The target is an arsenate reductase from Flavobacteriaceae: MIVIYQHPKCKAAKKCVKILETDFKQNQEVTYEGLDVTEEDLKRIIKILDCKPIDLIKLGHTIWKTLLRFIDFSDDELIKVMLHYPLIIKSPIVINGNKAVIGRPPELIKHII

The starting design is a 68-residue minibinder: GEAEAEFLEALFDRLLAFLFAGAEEIREEARRRGSPSEREFQREIARLQKRFERLLNELRAERRRARQ

This is the structural model for those sequences.
Amino acid sequence: MIVIYQHPKCKAAKKCVKILETDFKQNQEVTYEGLDVTEEDLKRIIKILDCKPIDLIKLGHTIWKTLLRFIDFSDDELIKVMLHYPLIIKSPIVINGNKAVIGRPPELIKHII
Amino acid sequence: GEAEAEFLEALFDRLLAFLFAGAEEIREEARRRGSPSEREFQREIARLQKRFERLLNELRAERRRARQ
């Protein structure tokens, strides 16, 4: 089962799904979730991605650039920031069991199939 | 101990709420005045950030003491 965490109307997520449909069997179940997740879910996602919390942040987002980037948050603090303002989280995040990628570019999903 | 750590965690959540609410209020005030002056908006945001950083540093110091 593949889970795609995304913001609404994410074009990259649509491209990920198209790659899955084109290159893989159609009986693969795909589930969609929003990125307004619990702290437990976000920590689990980060663990599966094997990344730092900062790697999940859209550094080009206006809220990051104008408000947050000059504040030196710890990893745990960054997790809380993302819970408060999920729109700064990179989208999509695609999970297949114990493997995950940030689907930007969408072709990266081929590494977790 | 555990009770102090839980309190400090809740305090950080309130500090973030203060930061985001303050930023929203600055943006809304700028909108009410019509087109916001970029310089004035940045000055208000910087003031908010500085106050937040002072409170965050105090909280971090309390966290360090609580873990010893």

The site on the target combines a nonpolar patch (I63, L67, L68, F70, I71, F73 and V81) with polar residues such as T66, D72, E77, K80, H84 and Y85. The binder covers it with two helices. On the first, F12, L16, L19, F20 and A23 supply nonpolar contacts, while E9 and D13 pair with the target's K80. On the second, Q49, F52 and E53 lie along the target's stretch from T66 to F73, and R60 and R63 pair with its E77.

All structures and binding outcomes here are computational predictions, and none is a measurement. Each variant is made from, and compared with, the template, meaning the best design so far. Replacements are always in the binder.

We begin with Q to Y at position 49, and predicted binding deteriorates sharply. The glutamine rests against the target's L67 and hydrogen-bonds to the backbone of T66 and L67. With tyrosine, the binder cannot be placed reliably on the target. A rigid ring may be too bulky so close to the target's backbone.

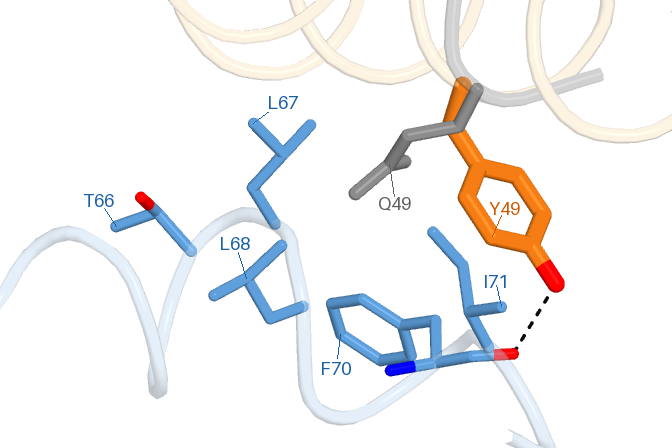
Q to Y at position 49 near the target's T66, L67, F70 and I71, with the old side chain gray, the new one orange and the target's residues blue. In every panel, a dashed line is a polar contact in that particular model; the text follows the consensus of the predictions, so the two can differ.

After L to W at position 48, the modelled interface is plausibly much less stable. The leucine only grazes the target's L67, and the tryptophan variant has no dependable bound arrangement. So small an original contact does little to explain so large a loss.

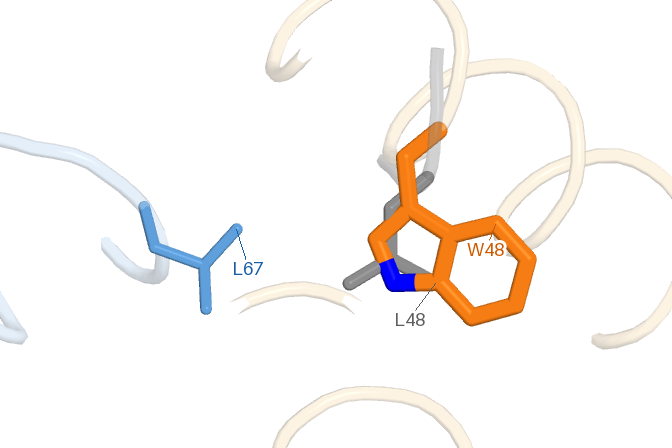
L to W at position 48, beside the target's L67.

What F to Y at position 52 does is reduce predicted binding. Both rings lie against the target's I71 and F73. Elsewhere, the binder's L16 gains the target's F73 and Q49 gains F70, while F20 loses L67. The added hydroxyl probably suits these nonpolar neighbours poorly, since burying it costs hydration.

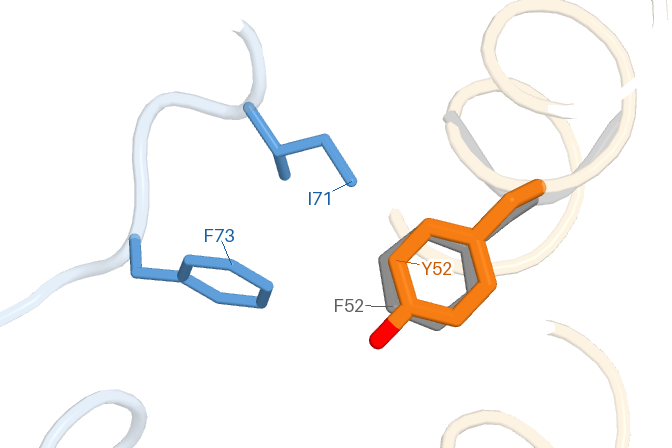
F to Y at position 52, with the target's I71 and F73.

Following F to S at position 52, computed affinity decreases greatly, and no convincing complex emerges. Serine is small and polar, so it presumably cannot cover the target's I71 and F73 as phenylalanine does.

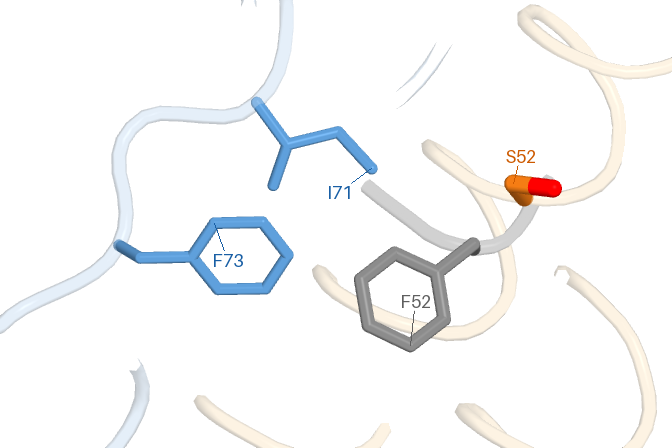
F to S at position 52, with the target's I71 and F73.

The next variant combines F to I at position 12 with F to E at position 52, and the pair is very harmful to predicted binding. In the template, F12 meets the target's F73, E77 and K80, and F52 meets I71 and F73. The variant's placement is uncertain. It loses both rings around F73 and adds a charge at a nonpolar position, but we cannot divide the blame.

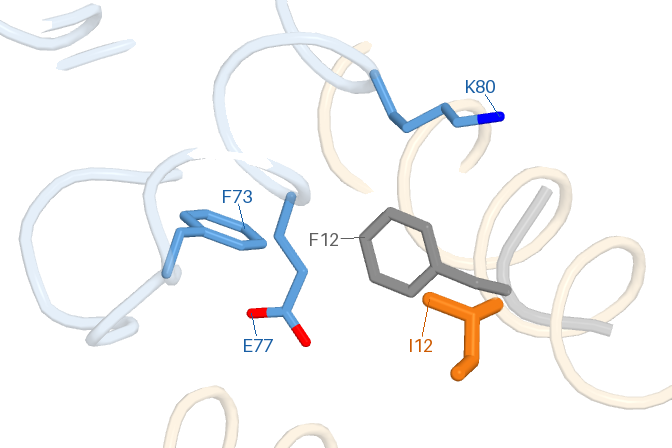
F to I at position 12, with the variant laid onto the template's pose near the target's F73, E77 and K80.

With F to W at position 12, predicted affinity stays about where it was. Tryptophan keeps the contacts with the target's F73, E77 and K80, suggesting room for a larger aromatic ring. The binder's Q49 gains the target's F70, while F20 loses L67 and R63 loses its salt bridge to E77. The template is kept.

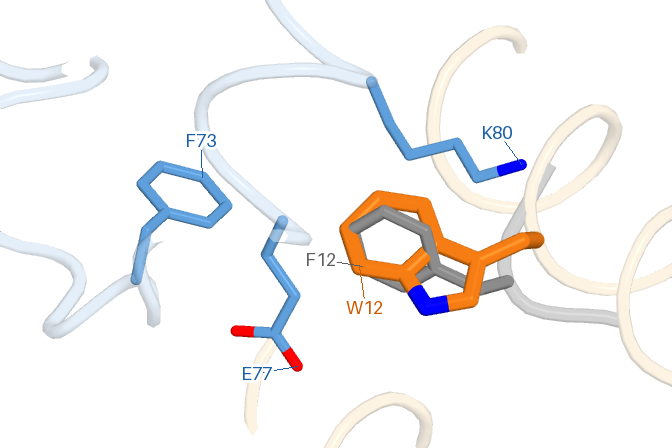
F to W at position 12, with the target's F73, E77 and K80.

For L to F at position 19, predicted binding weakens. Leucine touches the target's L67, whereas phenylalanine also reaches L68 and I71. Meanwhile the binder's F12 loses the target's F73. The ring may disturb the fit nearby; notice that reaching more residues need not make a better design.

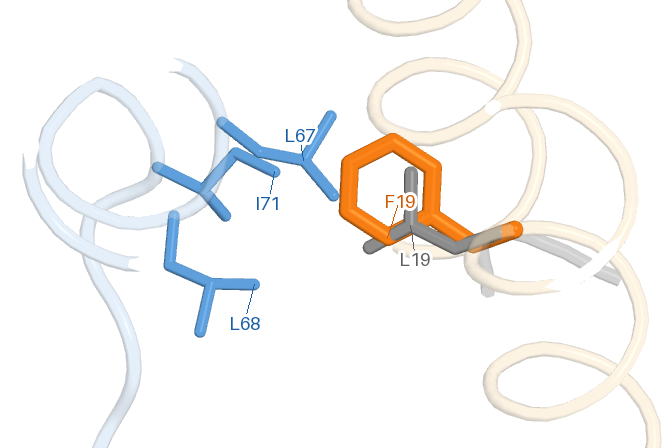
L to F at position 19, among the target's L67, L68 and I71.

After A to I at position 23, the modelled interface is plausibly as stable as before. Isoleucine keeps alanine's contact with the target's L67 and adds I63. The binder's I45 gains T66 and Q49 gains I71, but F12 loses F73, F20 loses L67, and Q49 loses its hydrogen bond to the L67 backbone. These shifts may cancel, and the template keeps alanine.

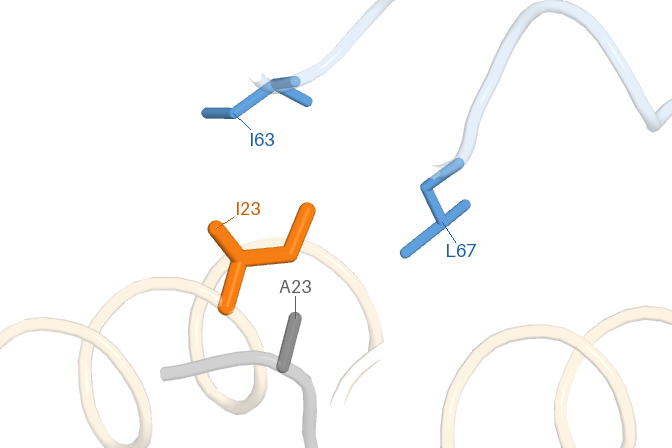
A to I at position 23, with the target's I63 and L67.

Replacing R with Y at position 60 greatly reduces predicted binding. Arginine hydrogen-bonds to the backbone of the target's D72 and forms a salt bridge with E77. The tyrosine variant finds no trustworthy position on the target, probably because a neutral ring cannot do both jobs.

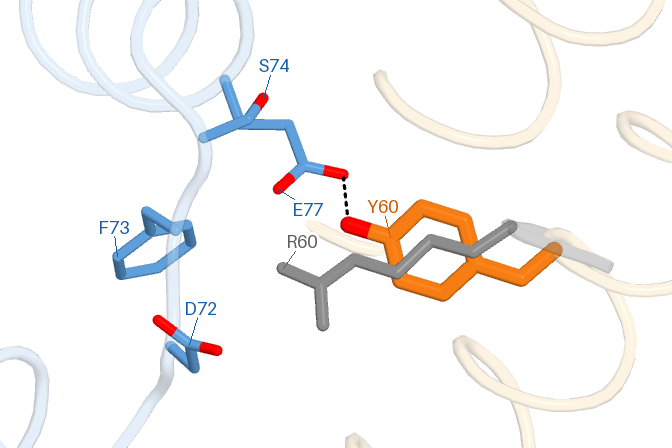
R to Y at position 60, near the target's D72, F73, S74 and E77.

Computed affinity decreases steeply following F to Q at position 12, and the bound geometry becomes uncertain. Glutamine lacks the broad face that phenylalanine presents to the target's F73, E77 and K80. Since tryptophan is tolerated, a large nonpolar surface seems to be what matters.

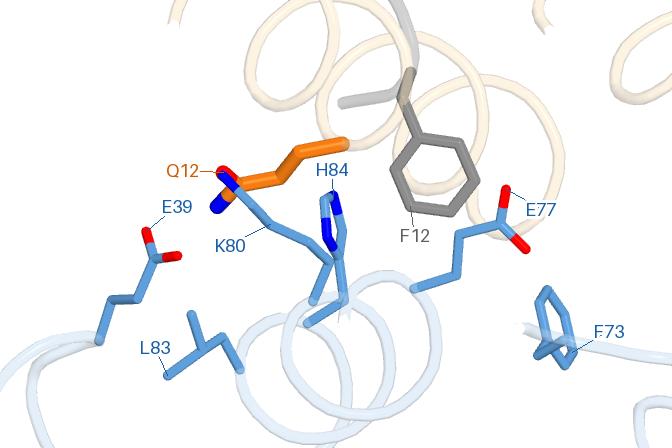
F to Q at position 12, with the variant laid onto the template's pose near the target's F73, E77, K80 and H84.

For predicted binding, R to I at position 27 is beneficial. Arginine has no consistent partner on the target, while isoleucine settles against I63, plausibly extending the nonpolar interface. The binder's F20 gains the target's V81 and Q49 gains I71, although F12 loses F73, and F20 and A23 lose L67. This variant becomes the template.

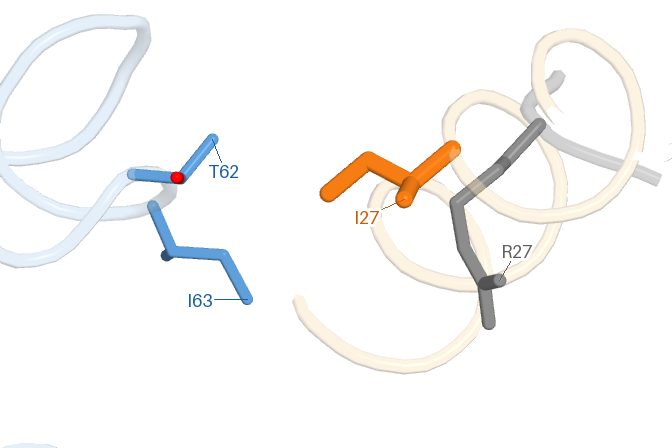
R to I at position 27, beside the target's T62 and I63.

With R to W at position 60, predicted affinity falls a long way, and the complex cannot be modelled with confidence. Like tyrosine, tryptophan removes the charge that pairs with the target's E77 and the group that bonds to the D72 backbone. Aromatic bulk appears to be no substitute.

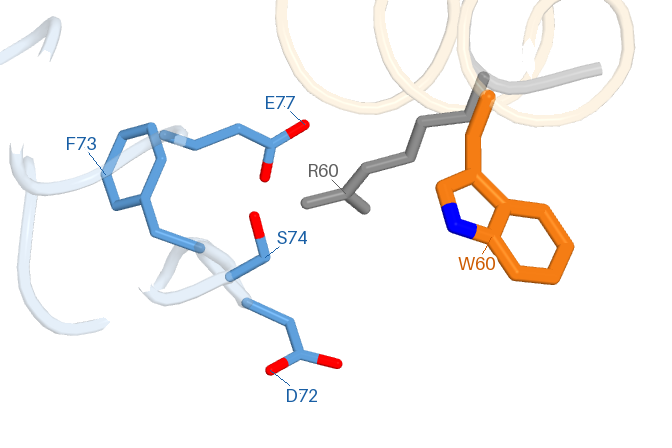
R to W at position 60, near the target's D72, F73, S74 and E77.

For E to V at position 24, predicted binding deteriorates. In the current template, glutamate hydrogen-bonds to the target's Y85. Valine only brushes that residue and has no polar group to offer its hydroxyl, which likely accounts for the loss.

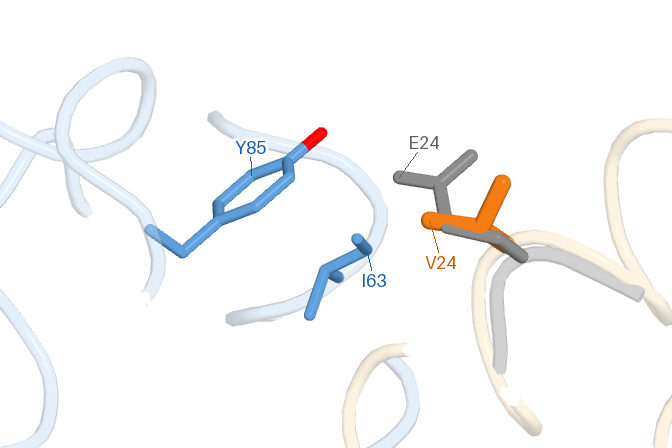
E to V at position 24, with the target's I63 and Y85.

After E to K at position 53, the modelled interface is plausibly more stable. Both side chains lie against the target's I71, but lysine also hydrogen-bonds to the F70 backbone. Its amine can donate to a carbonyl oxygen, which a glutamate carboxylate cannot. The binder's I45 also gains T66, and Q49 gains a hydrogen bond to the L67 backbone. We carry K53 forward.

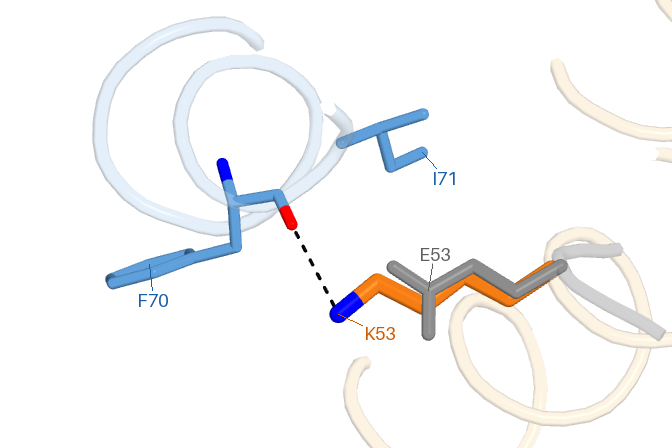
E to K at position 53, with the target's F70 and I71.

Together, E to K at position 24 and K to A at position 53 greatly reduce predicted binding. E24 touches the target's Y85 only lightly in this template, and lysine there makes no lasting contact. Alanine gives up K53's hold on the target's F70 and I71. The binder's F20 also loses V81, and I27 loses I63. Either replacement could contribute.

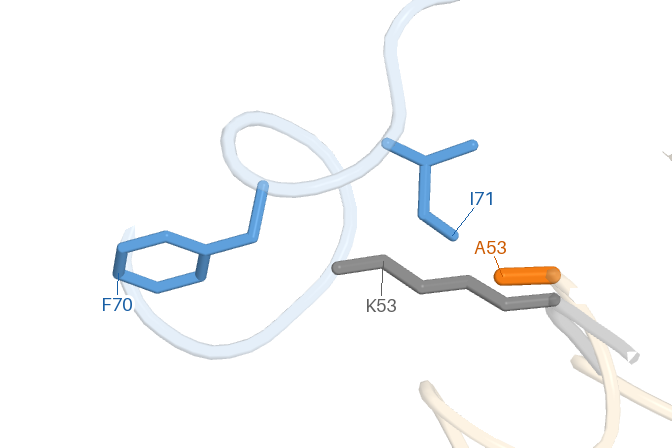
K to A at position 53, with the target's F70 and I71.

Following D to E at position 13 together with F to N at position 20, computed affinity decreases sharply. D13 forms a salt bridge with the target's K80 and a hydrogen bond with H84, while F20 nestles against L68, V81, H84 and Y85. The variant has no reliable binding mode. Losing the ring is the more drastic chemical change, but neither replacement is tested alone.

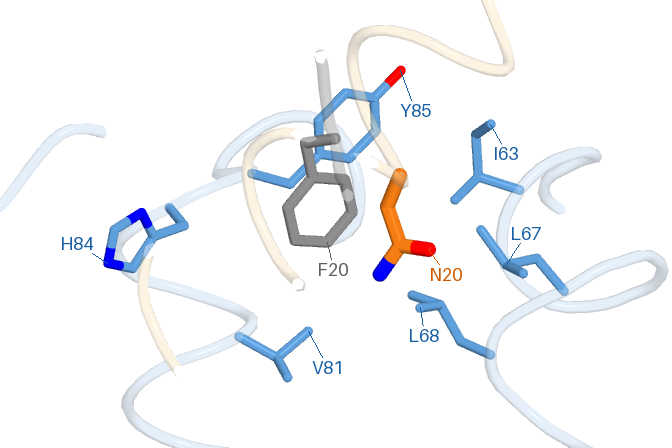
F to N at position 20, with the variant laid onto the template's pose near the target's L68, V81, H84 and Y85.

Combining I to M at position 45 with L to D at position 55 is beneficial for predicted binding. Isoleucine touches the target's T66 and L67; methionine keeps only L67, and the binder's F41 now meets T66. Q49 loses its hydrogen bond to the L67 backbone, and neither residue at position 55 contacts the target steadily. These contacts do not explain the gain or assign it to one replacement. Both enter the template.

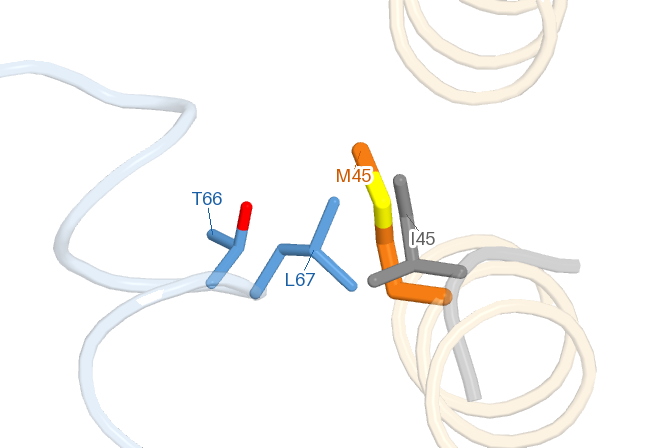
I to M at position 45, with the target's T66 and L67.

With L to A at position 19, predicted affinity falls. Alanine scarcely reaches the target's L67, which leucine covers. The binder's F20 and L48 move onto L67, M45 shifts from L67 to T66, F41 loses T66, and Q49 loses F70. As phenylalanine also fares worse here, a medium-sized side chain seems to fit best.

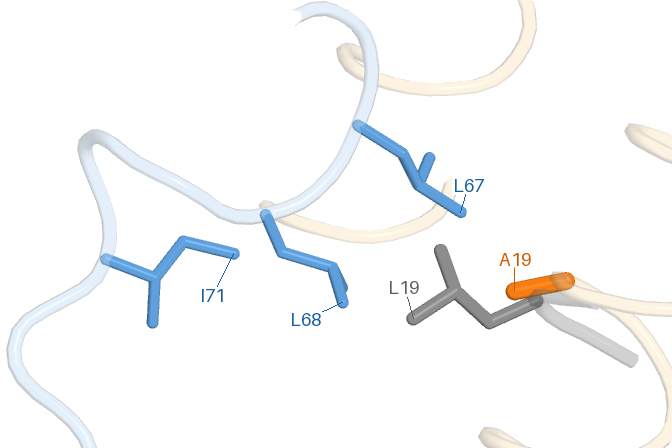
L to A at position 19, among the target's L67, L68 and I71.

For Q to I at position 49, predicted binding is essentially unchanged. In this template, glutamine lies against the target's L67, F70 and I71 without its earlier backbone hydrogen bonds, and isoleucine keeps L67 and F70. The binder's F12 and L16 gain F73 and A23 gains L67, while D13, F20 and M45 lose packing against H84, V81 and L67 respectively. Moderate size may matter more here than polarity. The template keeps glutamine.

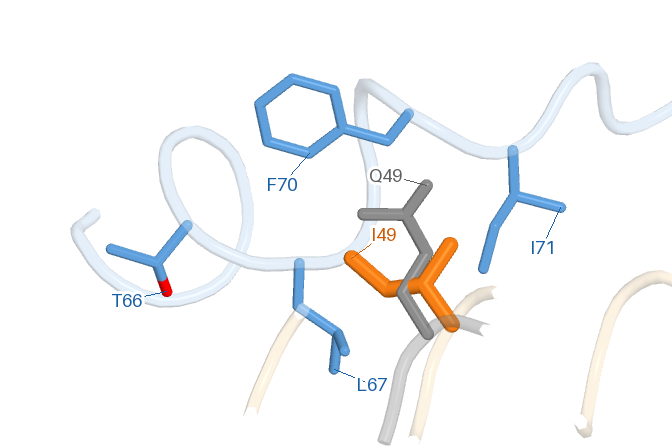
Q to I at position 49, with the target's T66, L67, F70 and I71.

The best design overall carries R to I at position 27, I to M at position 45, E to K at position 53 and L to D at position 55. It is predicted to bind far better than the start, with a confidently modelled interface.

Its sequence is: GEAEAEFLEALFDRLLAFLFAGAEEIIEEARRRGSPSEREFQREMARLQKRFKRDLNELRAERRRARQ

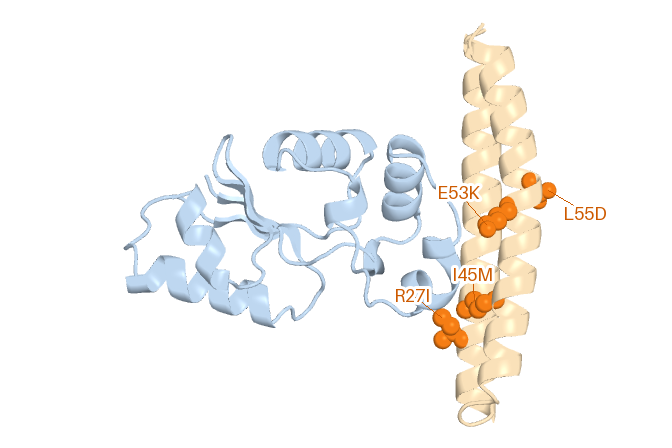
The whole final complex, with the target pale blue, the binder pale orange and the side chains that differ from the start as orange spheres.

What, then, does this target want? The predictions favor a well-fitted nonpolar core: F or W at binder position 12 against the target's E77 and K80, phenylalanine at 52 against I71 and F73, leucine at 19 against L67, and isoleucine at 27 against I63. L16 and F20 complete the core around the target's V81 and H84, though neither is tested alone. Position 49 accepts glutamine or isoleucine, and M45 and D55 are supported only as a pair.

Around that core, the predictions favor polar side chains with matching partners: arginine at binder position 60 for the target's E77 and D72 backbone, lysine at 53 for the F70 backbone, and glutamate at 24 for Y85. The binder's E9 and D13 also pair with K80, and R63 with E77. The changes to avoid, by these predictions, are polar replacements at 12 or 52, a ring or an alanine at 19, valine at 24, and large aromatic side chains at 48, 49 or 60.